# Designing a minibinder against serine acetyltransferase

How can a small protein grip a surface that is both greasy and charged? The site considered here, on a serine acetyltransferase from the Terrabacteria group, is largely helical and mixes leucines, isoleucines and aromatic rings with arginines and lysines. A binder has to cover the nonpolar side chains without stranding polar groups away from water.

The target sequence is: MEFRLFIHVIRQDYYCRFQVSPTMLKMIKAYSLDLNFRVVVRFRLQQLFFGLKIARKIGFLIALKIRNGSIKKYGIEIGMNSKIGTGLNIHHVNGIVIGDFARIGRNFNVYQHVTVGSKDKEYPQIGDNVRVFPGTIILGGITIGNNVTIGANSVVMKNVESNLTVAGTPAVEIKKRNKG

The starting design, a 93-residue minibinder, is: MRRLFRNFDDSPNGLLYFLLELSHPDPDFREDMRPFAKYVRKLTEEELRALFLDMAESFVKHSGDEEAAAALAGLTDDELEEGVEAFKRYFRN

In silico complex, binder last:
Amino acid sequence: MEFRLFIHVIRQDYYCRFQVSPTMLKMIKAYSLDLNFRVVVRFRLQQLFFGLKIARKIGFLIALKIRNGSIKKYGIEIGMNSKIGTGLNIHHVNGIVIGDFARIGRNFNVYQHVTVGSKDKEYPQIGDNVRVFPGTIILGGITIGNNVTIGANSVVMKNVESNLTVAGTPAVEIKKRNKG
Amino acid sequence: MRRLFRNFDDSPNGLLYFLLELSHPDPDFREDMRPFAKYVRKLTEEELRALFLDMAESFVKHSGDEEAAAALAGLTDDELEEGVEAFKRYFRN
């Protein structure tokens, strides 16, 4: 698995969205036909170029062009200093803003009109397997644990422990049906 | 074109092939990449080698993937030279 590094990340993003292992052809097709997958690939490329050290100036220019193009064309803004683990799945691209120093784990599932932003220059740290429903705003230097679900149109400004479902303005824990 | 796709999965130059193939369905991406192509065309072989490693290191850093890190650490000289030749083939001619 020598030089499949970038492709490995994209394969995980693909798998998270489509639930099947991709080929290269399938990934190119998805990029062509599924704009929600396209913007994930564009984010991975943005971060690749932003991280160049030897070719820093041209890397920064390319990363900025990709970022600004994604804002202009698809209505999604993800900060170049953000870090998002593999399995990023954007269900609907419009109106997503993820701030410049957000830290997000694996298998992040996000819907339209979600903001992950700063408060007092501090950004959220979000764990693995988090699902964020439409219109939710997550602000400040808070920690959101693993396996958290955040209901639609919520305002999250306090820490959320792992394995909870929260919703509302302000967001509070809500009860789910018991698993059996 | 399908033959090139299959080579991406198993080749050190798979990233470059992937970038080129994205240009067909995404003209905005193709336009954004033009300054990079122009930059690459001016590089010596030593500089291309350094750029290839820089891209691989950036990818590993931003992925947080231990398997990717191990693959980079195991990079052979033949694989590096294959990557450099891919840069020359697709960006300088």
């Amino acid at each position: 698995m020598e030089f499949r590094l970038f492709i490995h990340v994209i394969r995980q993003d693909y798998y998270c969205r489509f639930q099947v292992s991709p080929t290269m052809l399938k990934m190119i097709k998805a990029y062509s036909l599924d704009l929600n997958f396209r913007v994930v690939v564009r984010f991975r490329l943005q971060q690749l170029f932003f991280g160049l050290k030897i070719a820093r100036k041209i890397g920064f220019l390319i990363a900025l062009k990709i970022r600004n193009g994604s804002i202009k064309k698809y209505g999604i803004e993800i900060g170049m200093n953000s870090k998002i683990g593999t399995g990023l799945n954007i269900h609907h691209v419009n109106g997503i803003v993820i701030g410049d120093f957000a830290r997000i784990g694996r298998n992040f599932n996000v819907y339209q009109h979600v903001t992950v932003g700063s408060k007092d220059k501090e950004y959220p740290q979000i764990g693995d397997n988090v699902r964020v429903f439409p219109g939710t705003i997550i602000l400040g230097g808070i920690t959101i644990g693993n396996n958290v679900t955040i209901g639609a149109n919520s305002v999250v400004m306090k820490n959320v422990e792992s394995n909870l479902t929260v919703a509302g303005t302000p967001a509070v824990e809500i009860k789910k049906r018991n698993k059996g | 074109m399908r033959r090139l796709f299959r080579n991406f999965d198993d080749s050190p130059n798979g990233l470059l092939y992937f970038l080129l193939e994205l240009s067909h369905p995404d003209p905005d991406f193709r336009e954004d990449m033009r300054p990079f192509a122009k930059y690459v065309r001016k590089l010596t072989e030593e500089e291309l080698r350094a750029l290839f490693l820089d891209m691989a290191e950036s990818f590993v850093k931003h992925s947080g993937d231990e398997e990717a890190a191990a693959a980079l650490a195991g990079l052979t000289d033949d694989e590096l030279e294959e990557g450099v030749e891919a840069f020359k083939r697709y960006f300088r001619n």

All structures and changes in binding described here come from computation, with no experimental measurement. Each mutant is made from the current lead, the best design up to that point, and is compared with it.

## L72F

What happens when Leu72, in the binder's fourth helix, becomes phenylalanine? The replacement is predicted to be neutral. Leucine only grazes the target's Leu5, and the larger ring does no more, so the extra bulk apparently finds little to cover. The starting design remains the current lead.

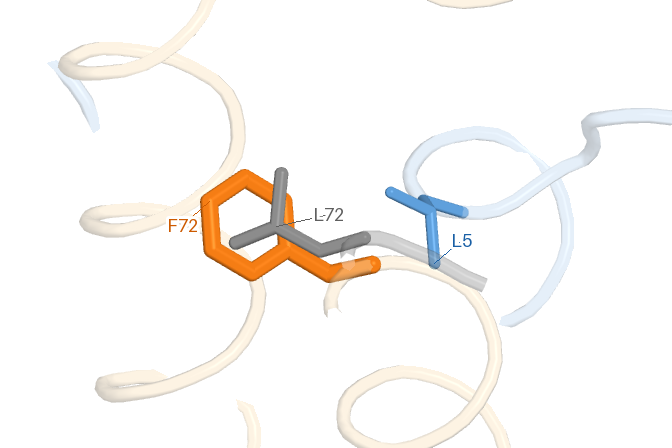
L72F is shown beside the target's Leu5, with the old side chain in gray, the new one in orange and target residues in blue. Each close-up shows one of several predicted models, with close polar atoms joined by dashes; the text follows the consensus of the predictions, so the two can differ.

## D26L

Can leucine stand in for Asp26, in the loop after the binder's first helix? This change is predicted to be deleterious and is not kept. Aspartate lies against the target's Tyr31, hydrogen-bonds to it and forms a salt bridge with Arg42. Leucine is similar in shape but can make neither polar interaction, a plausible cause of the setback. The mutant cannot be placed reliably on the target, so its contacts are unknown.

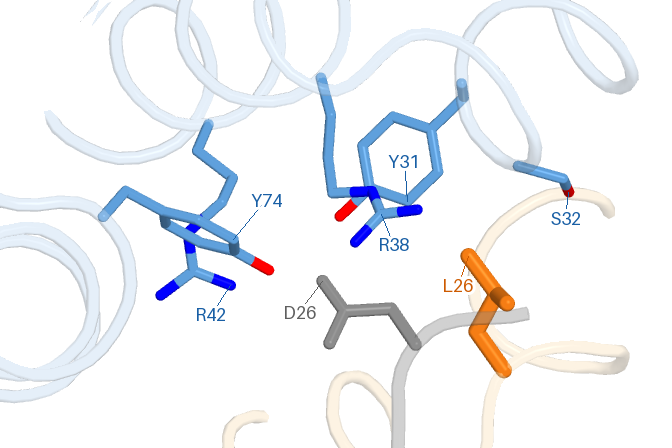
D26L is shown with the target's Tyr31, Ser32, Arg38, Arg42 and Tyr74.

## S11V and D54E

How does the binder fare with valine at loop position 11 and glutamate at position 54 in its third helix? Together they are predicted to be deleterious, and both are dropped. Ser11 brushes the target's Phe3, whereas valine makes no lasting contact. Asp54 hydrogen-bonds to the target backbone at Lys53, Ile54 and Ala55, and the longer glutamate loses the bond to Ala55. The shorter acid may fit this loop better, though either replacement could be responsible.

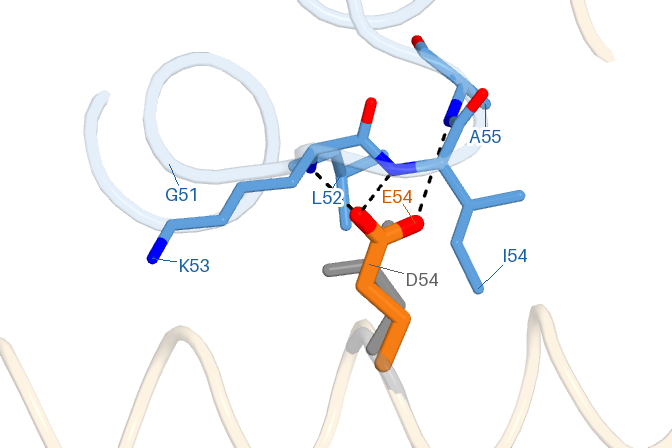
D54E is shown with the target's Gly51, Leu52, Lys53, Ile54 and Ala55.

## L15A

Does trimming Leu15 in the first helix to alanine matter? The predicted effect is neutral, and the current lead stands. Leucine rests against the target's Phe6 and Leu48, while alanine keeps Phe6 and trades Leu48 for Phe3. That exchange may be why the smaller side chain is tolerated.

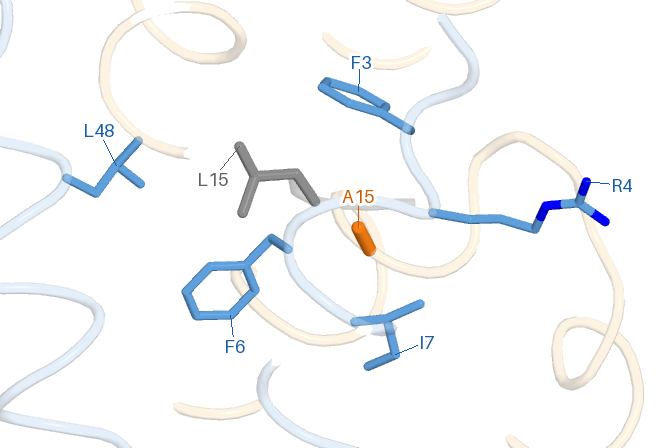
L15A is shown with the target's Phe3, Arg4, Phe6, Ile7 and Leu48.

## F5I

What of isoleucine in place of Phe5, in the binder's opening loop? This mutant is predicted to be neutral and is not adopted. The ring only skims the target's Met24, whereas isoleucine settles against Met24 and Leu25. Meanwhile the binder's Pro25 loses touch with the target's Tyr31, which may offset the local gain.

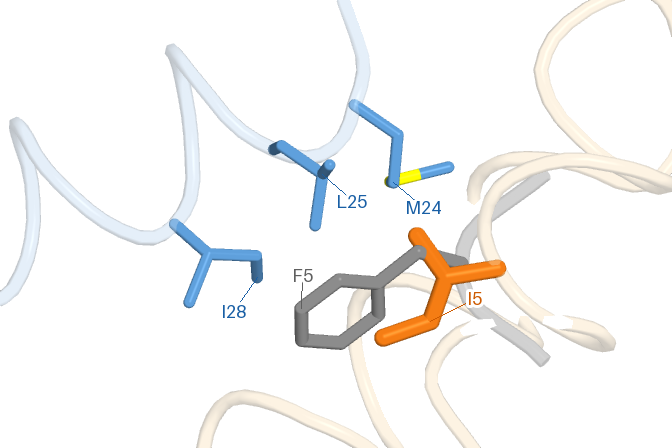
F5I is shown with the target's Met24, Leu25 and Ile28.

## D9E and F59A

Suppose loop residue Asp9 becomes glutamate while Phe59, in the third helix, becomes alanine: what follows? The pair is predicted to be strongly beneficial, and this mutant becomes the current lead.

Glutamate keeps aspartate's salt bridge with the target's Arg11. With its extra methylene, it also lies against Arg11 and Met24 and hydrogen-bonds to the Met24 backbone. The binder's Asp10 gains a bridge to Arg11 as well. At position 59, alanine still meets the target's Leu5 and Phe6 but gives up Val9 and Leu48. Longer reach at position 9 is an appealing explanation, yet removing a bulky ring might also let the binder seat better, and the two effects cannot be separated here.

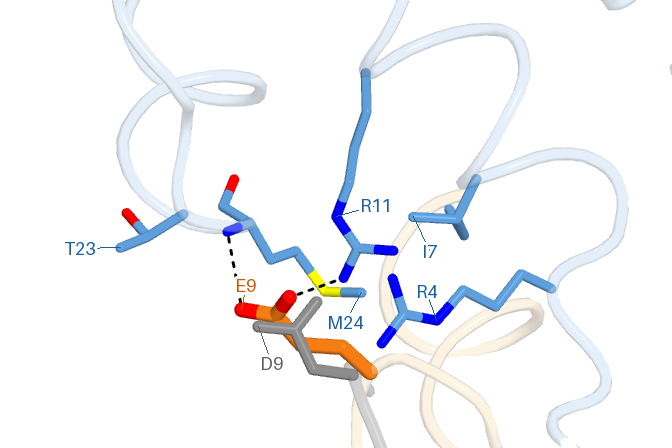
D9E is shown with the target's Arg4, Ile7, Arg11, Thr23 and Met24.

## H62N

Is asparagine a match for His62 in the third helix? The replacement is predicted to be beneficial, so it joins D9E and F59A in the current lead. Histidine simply leans on the target's Gln47. Asparagine preserves that contact and adds a hydrogen bond to the Gln47 backbone, suggesting that the compact amide is better placed to pair with the main chain.

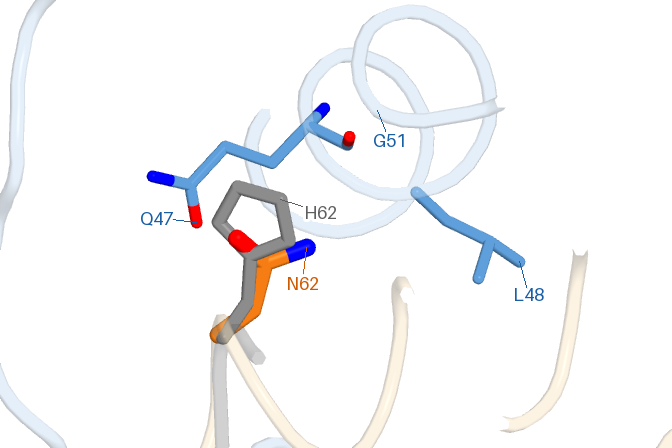
H62N is shown with the target's Gln47, Leu48 and Gly51.

## F8Y

What does a hydroxyl do to Phe8 in the opening loop? Tyrosine here is predicted to be deleterious and is discarded. In the current lead, Phe8 has no persistent partner, whereas tyrosine reaches the target's Met24. However, the binder's Glu9 and Tyr17 both stop nestling against that methionine. The new contact may come at the expense of more useful ones.

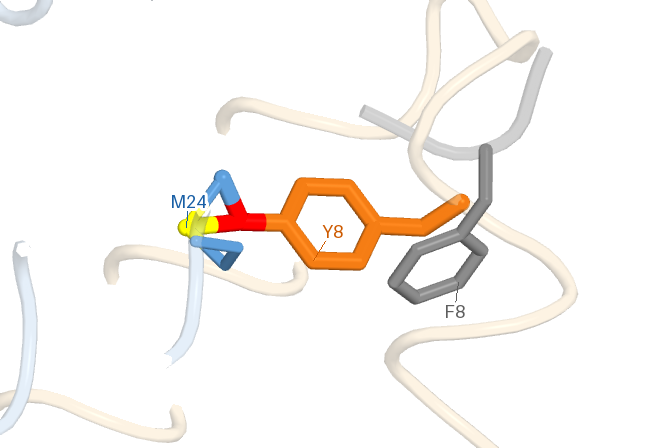
F8Y is shown with the target's Met24.

## D26W

Would tryptophan suit loop position 26? The prediction is strongly deleterious, so aspartate stays. The indole lies against the target's Tyr31 and Ser32, but the hydrogen bond to Tyr31, the contact with Arg38 and the salt bridge with Arg42 all disappear. The backbone of the binder's Pro25 also loses its hydrogen bond to Arg38. Taken with the leucine mutant, this suggests that nonpolar surface cannot substitute for a carboxylate beside these arginines.

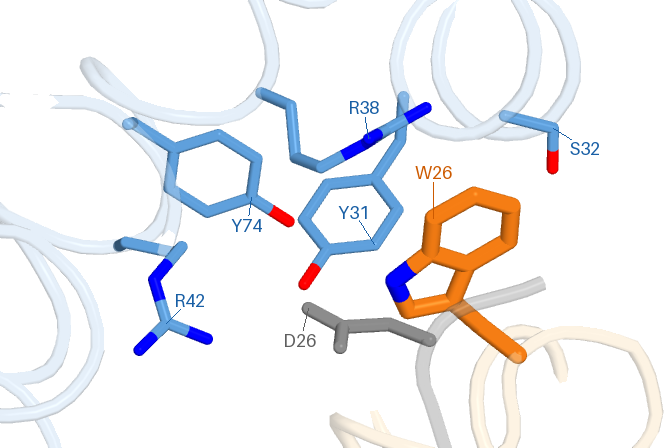
D26W is shown with the target's Tyr31, Ser32, Arg38, Arg42 and Tyr74.

## P25I and A56L

What comes of isoleucine at loop position 25 together with leucine at position 56 in the third helix? The combination is predicted to be neutral, and neither is retained. Like proline, isoleucine touches the target's Tyr31 and Ser32, but the backbone hydrogen bond to Arg38 is gone. Leu56 reaches the target's Phe6, where alanine had no regular contact. A loss and a gain may cancel, or both may matter little.

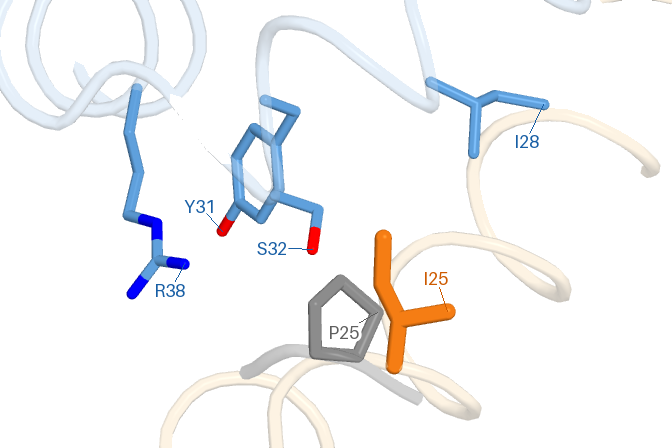
P25I is shown with the target's Ile28, Tyr31, Ser32 and Arg38.

## E9A

How does the binder respond when Glu9 is cut back to alanine? The change is predicted to be deleterious, and glutamate is kept. Alanine still touches the target's Met24, but the salt bridge with Arg11 and the hydrogen bond to the Met24 backbone vanish. This single replacement supports a role for the carboxylate, although it does not show how much of the earlier gain came from lengthening aspartate.

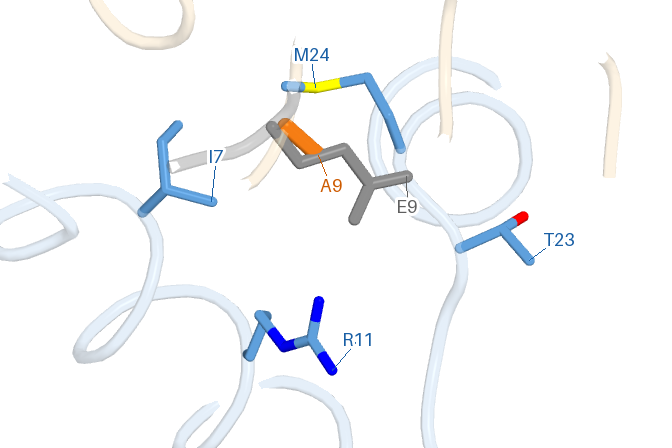
E9A is shown with the target's Ile7, Arg11, Thr23 and Met24.

## Y39E and S63A

What if Tyr39 in the second helix becomes glutamate and Ser63 in the third becomes alanine? This mutant is predicted to be strongly deleterious and is set aside. Tyrosine covers the target's Ala55 and Ile58, while glutamate holds on to nothing. Position 63 just grazes the target's Val9 with either side chain. Swapping a ring for a charge beside a nonpolar patch is the likelier cause, though it is not tested alone.

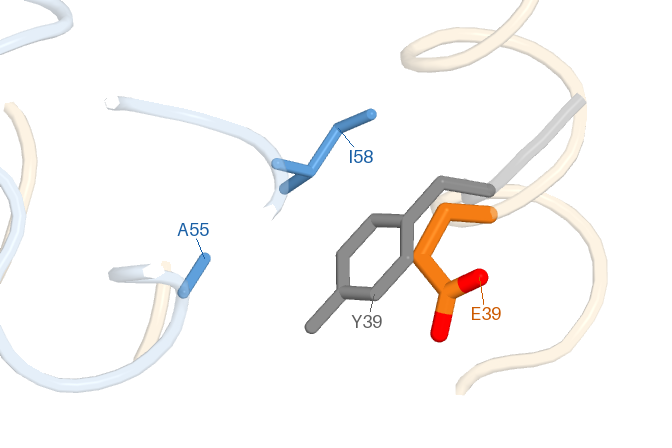
Y39E is shown with the target's Ala55 and Ile58.

## K61R and A86V

How do arginine at position 61 in the third helix and valine at position 86 in the fifth perform? They are jointly predicted to be deleterious, leaving the current lead unchanged. The binder's Lys61 sits near the target's Lys53, another positive charge. Arginine adds a hydrogen bond to the target's Gly51 backbone but also presses against Lys53, so repulsion may outweigh the bond. Position 86 stays off the target in both designs, though valine could affect the binder's own fold.

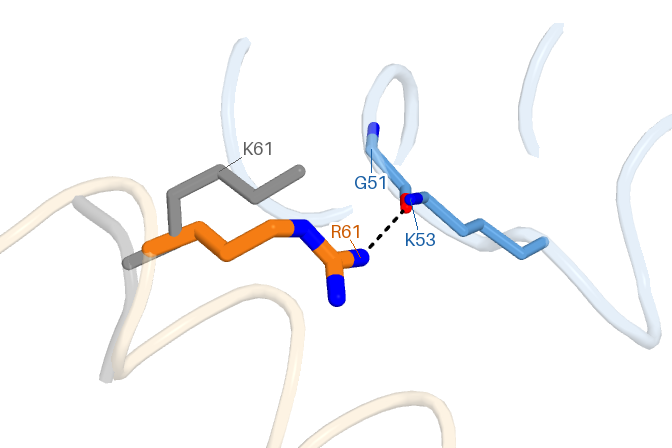
K61R is shown with the target's Gly51 and Lys53.

## D10N

Does it matter whether loop residue Asp10 carries a charge? Its replacement by asparagine is predicted to be deleterious and is not carried forward. Aspartate lies near the target's similarly charged Glu2, but it also rests against Arg4. Asparagine keeps no stable contact, and the hydrogen bond from the target's Arg38 to the binder's Pro25 backbone is lost too. Attraction to Arg4 may count for more than repulsion from Glu2.

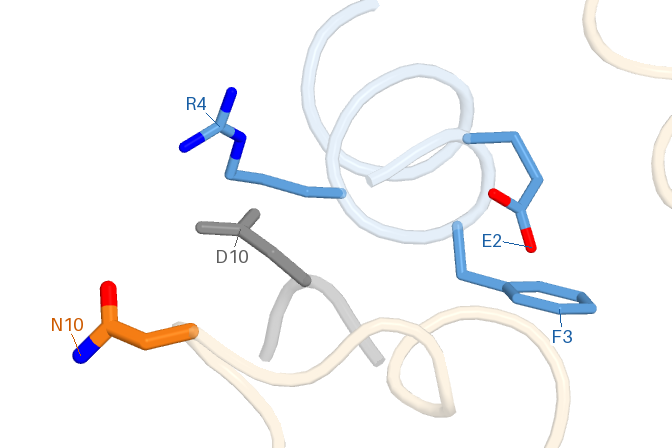
D10N is shown with the target's Glu2, Phe3 and Arg4.

## F5L

How does leucine do at the binder's loop position 5? The outcome is predicted to be deleterious, so phenylalanine remains. Phe5 has no consistent contact in the current lead, while leucine reaches the target's Leu25 and the binder's Leu15 regains the target's Leu48. These contacts do not explain the decline. As with isoleucine in the starting design, touching more of the target from here brings no predicted advantage.

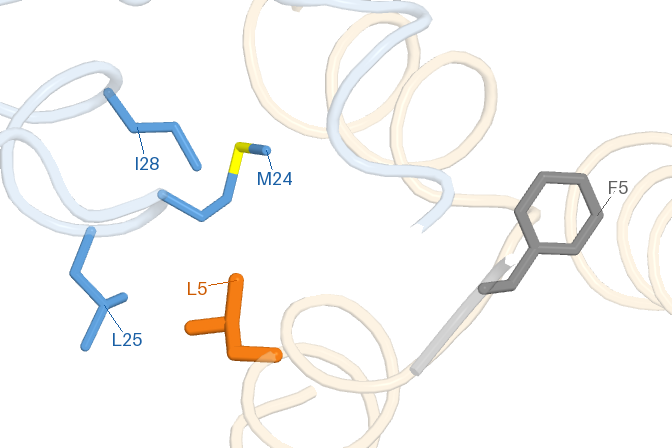
F5L is shown with the target's Met24, Leu25 and Ile28, with the old binder laid onto the new pose.

## L19H

Can histidine take over from Leu19 in the first helix? It is predicted to be strongly deleterious and is rejected. Leucine sits against the target's Leu45. Histidine touches Tyr31 and Val41 as well, but the binder moves on the target, and its Glu9 and Tyr17 lose their hold on the target's Met24. A polar ring probably fits poorly in this greasy spot, disturbing contacts some way off.

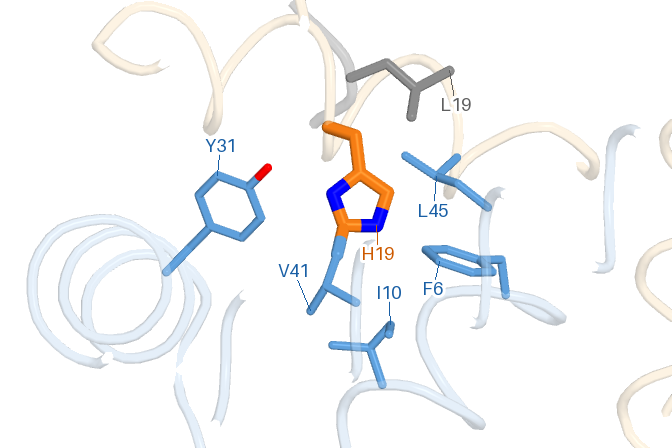
L19H is shown with the target's Phe6, Ile10, Tyr31, Val41 and Leu45.

## L19I and D32E

What about isoleucine at position 19, paired with glutamate for Asp32 in the second helix? The predicted result is neutral, and the current lead is retained. Isoleucine maintains the contact with the target's Leu45, consistent with a preference for aliphatic side chains here. Glutamate stays against the target's Lys65 and adds a salt bridge with Arg42, yet the pair brings no net gain. The binder's Asp26 already engages that arginine, which may limit the value of another partner.

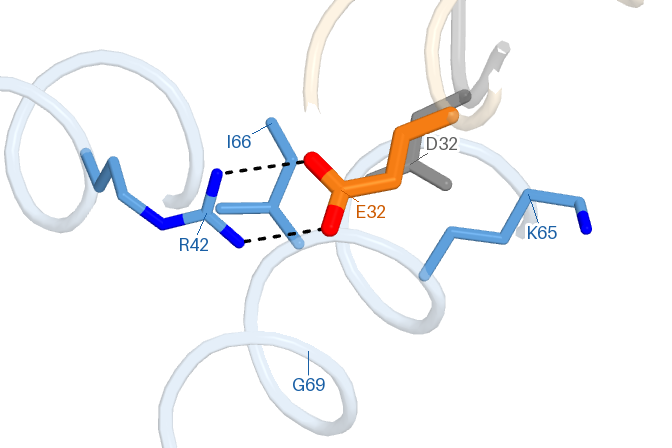
D32E is shown with the target's Arg42, Lys65, Ile66 and Gly69.

## The resulting design

The best design overall carries D9E, F59A and H62N. It is predicted to bind far better than the starting design, and its interface is modelled with confidence.

Its sequence is: MRRLFRNFEDSPNGLLYFLLELSHPDPDFREDMRPFAKYVRKLTEEELRALFLDMAESAVKNSGDEEAAAALAGLTDDELEEGVEAFKRYFRN

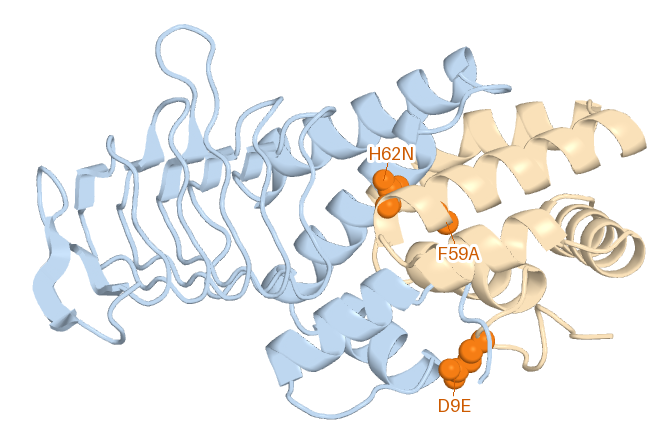
The whole final complex is shown with the target in pale blue, the binder in pale orange and the side chains that differ from the start as orange spheres.

## What this target wants from a binder

The predictions favor a nonpolar core flanked by well-placed polar groups. In the modelled core, the binder's Phe18 covers the target's Ile7, Ile10, Met24, Ile28 and Val41, while Phe29, Met33 and Phe36 cover Leu45, Phe49 and Ile62; these binder positions are not varied here. Position 19 appears to need an aliphatic side chain against the target's Leu45, and tyrosine seems worth keeping at position 39, over Ala55 and Ile58. Alanine is enough at position 59.

Around that core, the predictions favor acids facing the target's arginines: Glu9 at Arg11, Asp10 beside Arg4, and Asp26 at Arg42 and the neighboring Tyr31. They also favor short polar side chains that pair with the target's backbone, namely Asn62 at Gln47 and, less certainly, Asp54 along the loop from Lys53 to Ala55.

The changes to avoid, by these predictions, are removing those acids, putting a polar ring at position 19 and probably putting a charge at position 39 or arginine against the target's Lys53. Extra contacts from binder positions 5 and 8 bring no predicted reward, so a new contact is best judged together with whatever it displaces.